Mutating a nanobody against Archaeoglobus fulgidus AF_0282

The residue that stands out at this site on the UPF0212 protein AF_0282 is a glutamate on a strand near the C-terminus. The starting nanobody meets it with a salt bridge, a backbone hydrogen bond and side-chain packing.

Target sequence: MPDYLVVLQAAWIVRKARSVEDAMNIAVAEAGKKLNPDLDFVKIDVGDTACPKCNSPLKAVFMVAGVALVGLIFEMKVFNAKSPEHAAKIAKYEIGKRMPRIPLEVIEVAEIE

Starting nanobody: DVQLVESGGGLVQAGGSLRLSCAASGFTFSIRLMYWGRQAPGKGREWVSFISPLSSETAYASSVKGRFTISRDNAKNTLYLQMNNLKPEDTALYYCAKLSNLPGGPDEVSWGQGTQVTVSS

All structures and mutation outcomes here come from a computational prediction of the interface, and none is measured. Numbering runs sequentially along each chain, with no antibody scheme.

That glutamate is target Glu108, contacted by the binder's Arg32 and Leu33 in CDR1 and Asn101 in CDR3. CDR2 lies over target Glu75, Lys43 and Lys77. Each variant is compared with the parent, meaning the best design up to that point.

1. L99Y is predicted to be harmful. Binder Leu99, in CDR3, only grazes target Glu108, and with tyrosine there the nanobody has no reliable docking position. The rigid ring may fit poorly, though so faint a contact explains little. Leu99 stays.

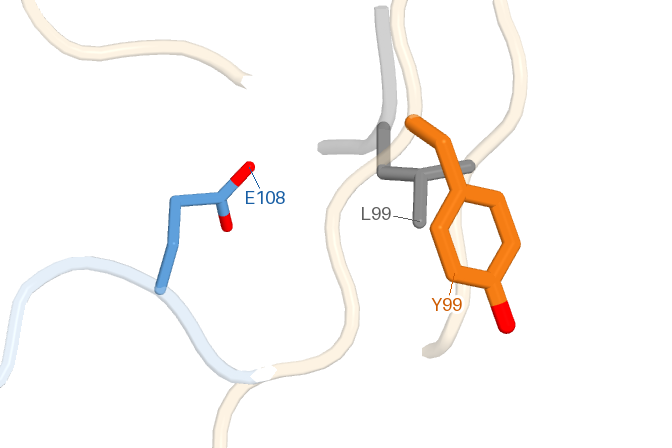
L99Y beside target Glu108, with the old side chain in gray, the new one in orange and the target in blue. In every panel, a dashed line is a polar contact in that particular model; the text follows the consensus of the predictions, so the two can differ.

2. L33F/N101S/G105L is predicted to be harmful, with some doubt. Binder Phe33 keeps the leucine's contacts with target Glu108 and Ala110 and adds Leu5 and Val7. Binder Ser101 swaps packing for backbone hydrogen bonds to target Glu108 and Val109, while position 105 makes no lasting contact either way. In CDR2, Phe50 leaves target Ile112 and Ser56 leaves target Lys43, which may outweigh the gains. The parent stands.

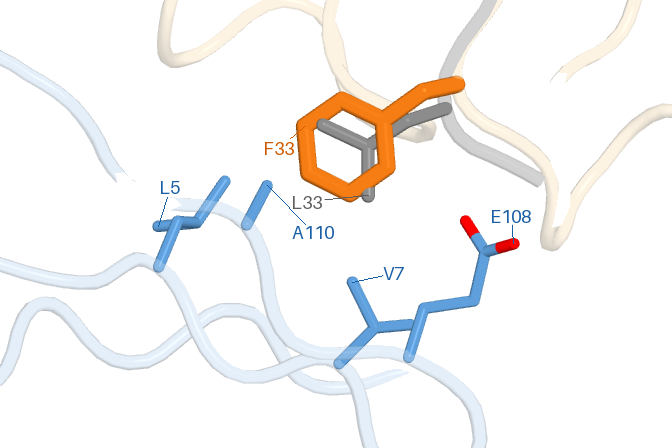
L33F with target Leu5, Val7, Glu108 and Ala110.

3. For L33H/P103V/D107N, the prediction is harmless, about level with the parent. Binder His33 also extends to target Leu5 and Val7, and Val103 reaches target Pro84 and Val109, where proline made no steady contact. Binder position 107 remains off the interface. Packing is gained elsewhere, but hydrogen bonds to target Asp48 and Lys43 go, so the effects may cancel. Nothing is kept.

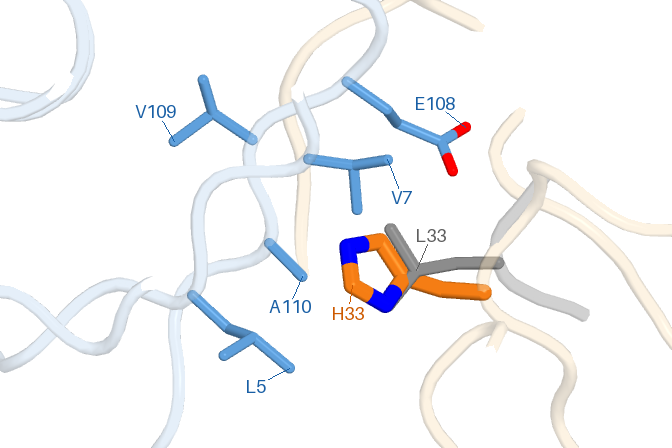
L33H with target Leu5, Val7 and Glu108 through Ala110.

4. Y35W/N101L is predicted to be very harmful. In the parent, Tyr35 brushes target Ala110 and Asn101 rests on target Glu108, whereas the variant cannot be placed with confidence. Tryptophan may crowd the end of CDR1, or leucine may be a poor neighbor for a carboxylate. The pair does not separate these possibilities, and both mutations are dropped.

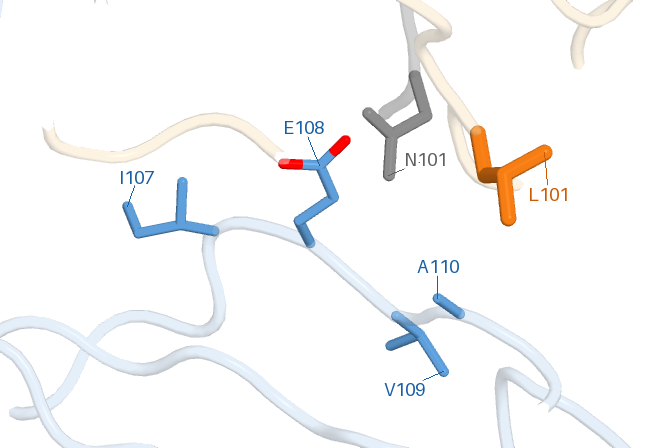
N101L beside the target strand from Ile107 to Ala110.

5. S55N, in CDR2, is predicted to be harmless but no improvement. The serine skims target Glu75, and the asparagine skims both Glu75 and Lys43. A few contacts shift elsewhere, including binder Ile31 losing target Ile73. This looks like an edge position where either polar side chain will do, and Ser55 remains.

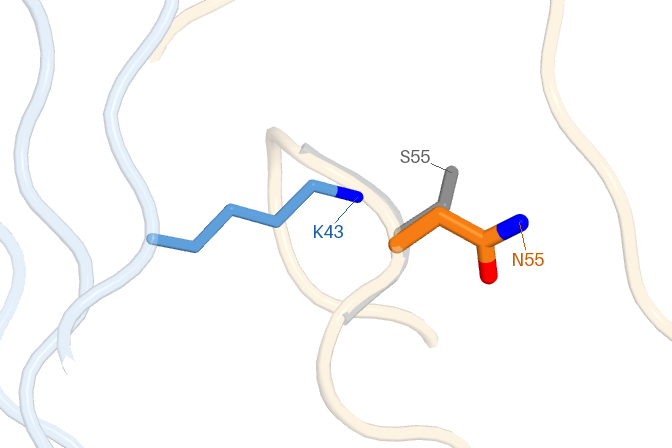
S55N next to target Lys43.

6. Shortening a CDR1 side chain with I31A comes out as harmless in the prediction. Binder Ile31 lies against target Ile73 and Ile107, which alanine hardly reaches. New hydrogen bonds from binder Gly26 and Thr28 to target Asn55 and Ala50, respectively, may make up for the lost packing. The parent is unchanged.

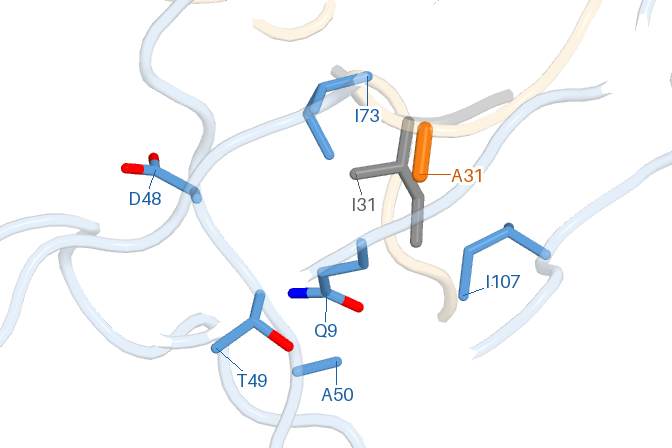
I31A among target Gln9, Thr49, Ile73 and Ile107.

7. I31A/N101A is predicted to be harmful. The parent's Ile31 covers target Ile73 and Ile107 and its Asn101 meets target Glu108, but the variant finds no dependable pose. Since I31A alone is tolerated, the likely cause is N101A, by itself or because both side chains shrink together. Neither is retained.

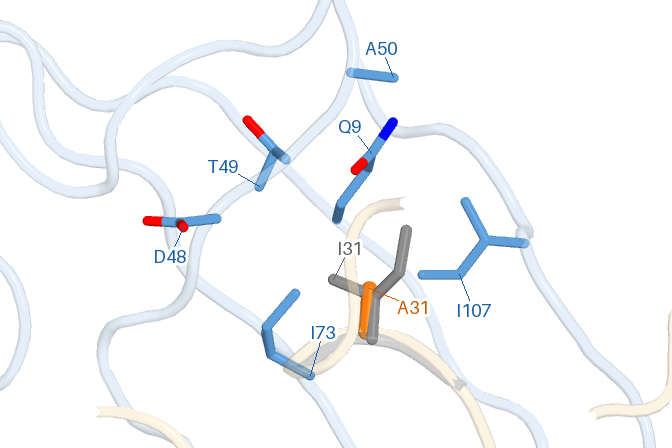
I31A with target Gln9, Asp48 through Ala50, Ile73 and Ile107.

8. I31L/L33I/P103I is predicted to be helpful. Binder Leu31 holds target Ile73 but gives up Ile107. Binder Ile33 preserves the leucine's contacts, including the backbone hydrogen bond to target Glu108, and adds target Leu5 and Val7. In CDR3, Ile103 turns an unengaged position into packing against target Glu85, Val106 and Val109. Broader nonpolar coverage is a plausible reason, though no single mutation can take the credit. This becomes the parent.

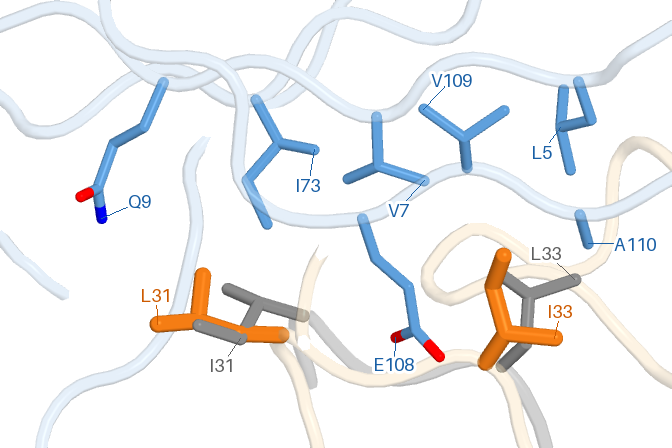
I31L and L33I with target Leu5, Val7, Gln9, Ile73 and Glu108.

9. With R32N/S52A/S56N, the predicted effect is severely harmful. The parent's Arg32 forms a salt bridge with target Glu108, its Ser52 and Ser56 hydrogen bond to target Glu75, and Ser56 also leans on target Lys43. No trustworthy complex emerges for the variant, probably because the partners of both glutamates are disturbed at once. It is discarded.

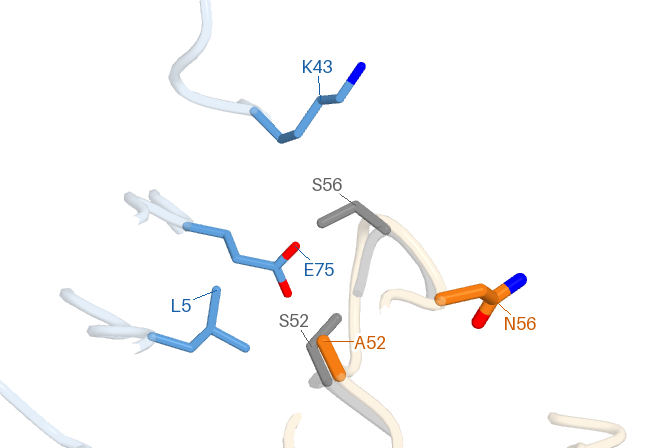
S52A and S56N with target Leu5, Lys43 and Glu75.

10. The CDR3 pair L99R/N101T is predicted to be very helpful. Binder position 99 only grazes target Glu108 before and after, and neither this parent's Asn101 nor the new threonine has a steady contact, so the contacts do not explain the gain. A positive charge near the glutamate may contribute, but the arginine is not tested alone. Both mutations carry forward.

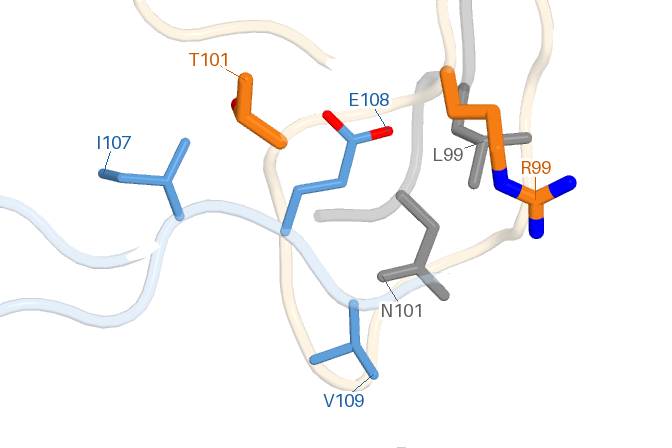
L99R and N101T beside target Ile107, Glu108 and Val109.

11. S30Y/I33R/L54A is predicted to be strongly harmful. In the parent, Ser30 hydrogen bonds to the backbone of target Asp48, Ile33 covers target Val7, Glu108 and Ala110, and Leu54 nestles among target Lys43, Ile44, Asp45, Ile73 and Glu75. The variant has no convincing binding mode. Added bulk at 30, charge against nonpolar residues at 33 and lost packing at 54 are all possible causes. The parent stays.

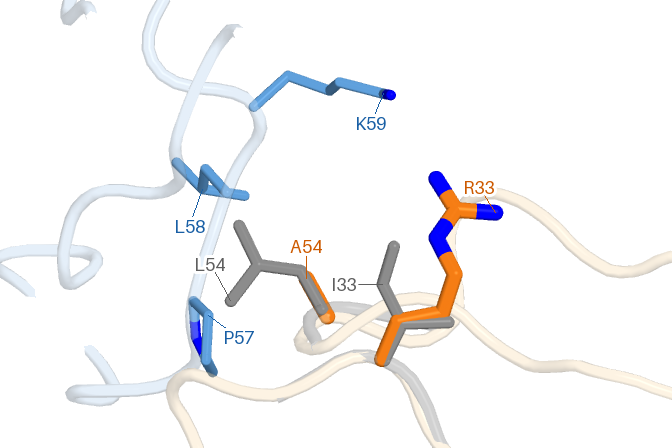
L54A and I33R, with the parent overlaid on the variant's pose and target Pro57, Leu58 and Lys59 drawn.

12. L31I/T101S is predicted to be harmless, leaving things much as they are. Binder Leu31, which in this parent touches target Gln9, Ile73 and Ile107, gives way to an isoleucine that misses Gln9. Neither threonine nor serine at binder position 101 engages the target steadily. A hydrogen bond appears at target Glu85 and another disappears at Asp48. These conservative swaps are not adopted.

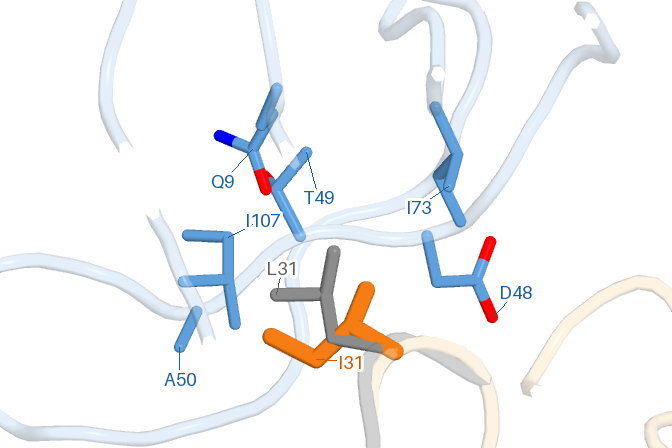
L31I among target Gln9, Asp48, Ile73 and Ile107.

13. P106N, in CDR3, is predicted to be helpful. Neither proline nor asparagine makes a persistent target contact, so direct interactions offer no explanation. Releasing proline's backbone constraint might let the loop settle more comfortably. Asn106 joins the parent.

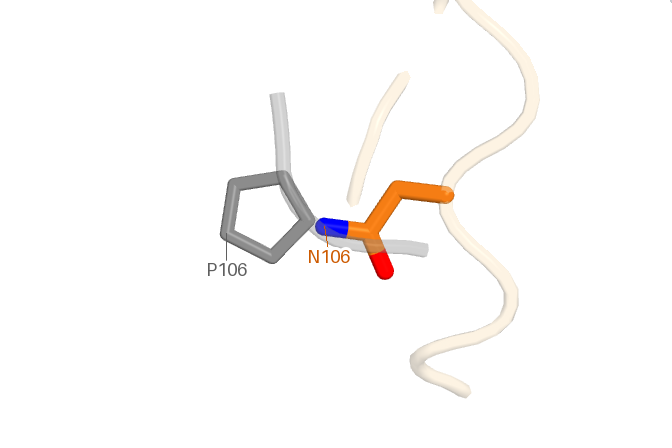
P106N, with the parent overlaid on the variant's pose and no target residue near enough to draw.

14. The prediction for I33F/S52N/L54N is very harmful. The parent's Ile33 sits on target Leu5 and Glu108, its Ser52 hydrogen bonds to target Glu75, and its Leu54 spans the target strands carrying Lys43 and Ile73. The variant cannot be docked reliably and is set aside. Phenylalanine at 33 and replacements at 52 and 54 have each appeared in earlier setbacks, but always in company, so the blame cannot be divided.

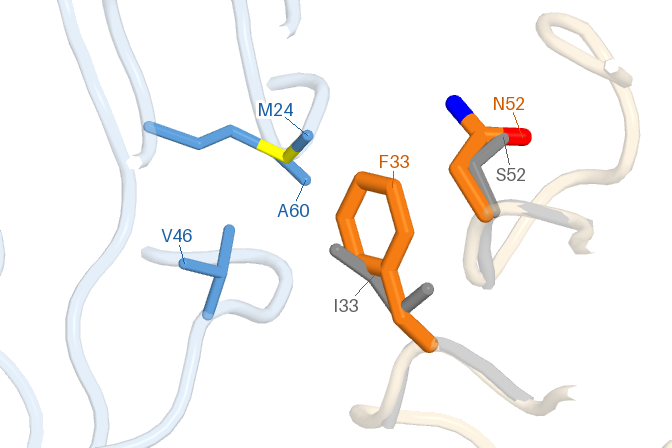
I33F and S52N, with the parent overlaid on the variant's pose and target Met24, Val46 and Ala60 drawn.

15. L31R is predicted to be harmless, with no net gain. Binder Leu31 contacts target Gln9, Thr49, Ile73 and Ile107. Arginine keeps the Ile107 packing and hydrogen bonds to Gln9, while binder Thr28 gains contacts and Ile33 and Ile103 each lose some. A polar bond seems able to stand in for some packing here. Leu31 is retained.

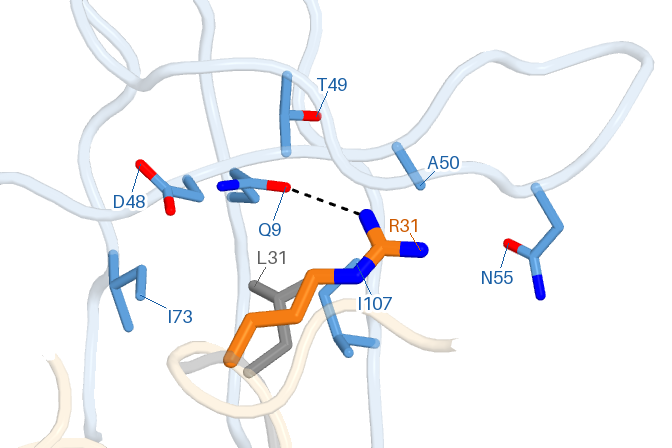
L31R with target Gln9, Thr49, Asn55, Ile73 and Ile107.

The best design overall is variant 13, which carries I31L/L33I/L99R/N101T/P103I/P106N. Its interface is modelled with confidence and is predicted to be far better than the starting one.

Final nanobody: DVQLVESGGGLVQAGGSLRLSCAASGFTFSLRIMYWGRQAPGKGREWVSFISPLSSETAYASSVKGRFTISRDNAKNTLYLQMNNLKPEDTALYYCAKRSTLIGGNDEVSWGQGTQVTVSS

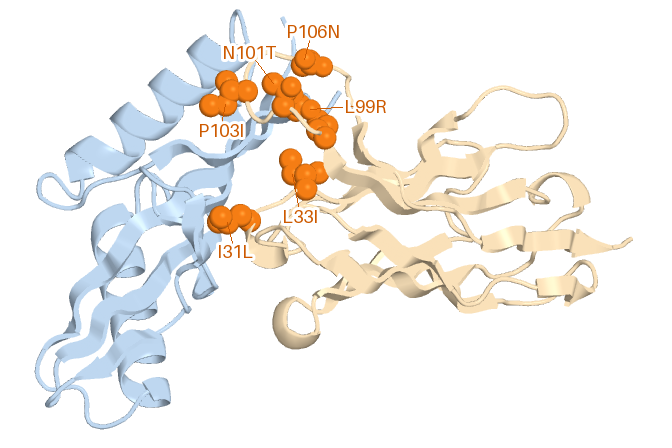
The whole final complex, with the target pale blue, the binder pale orange and side chains that differ from the start as orange spheres.

So what does this target want? The predictions favor polar partners for its strand glutamates, surrounded by aliphatic packing. Target Glu108 takes a salt bridge from binder Arg32 and a backbone hydrogen bond from Ile33. Target Glu75 takes the small hydroxyl side chains of binder Ser52 and Ser56, with Leu54 packed alongside, and binder Glu57 pairs with target Lys77.

In CDR3, the favored design has Arg99 and Leu102 hydrogen bonding to the backbone of target Val109, and Ile103 lying against target Glu85, Val106 and Val109. Threonine or serine suits binder position 101, and asparagine is preferred to proline at 106. Binder position 31 is permissive, accepting alanine, isoleucine, leucine or arginine, and 55 takes serine or asparagine.

The predictions argue against tyrosine at binder position 99. With less certainty, because the mutations come in groups, they also discourage alanine or leucine at 101, phenylalanine or arginine at 33, large aromatics such as Tyr30 and Trp35, and replacing the binder's Arg32, Ser52, Leu54 or Ser56.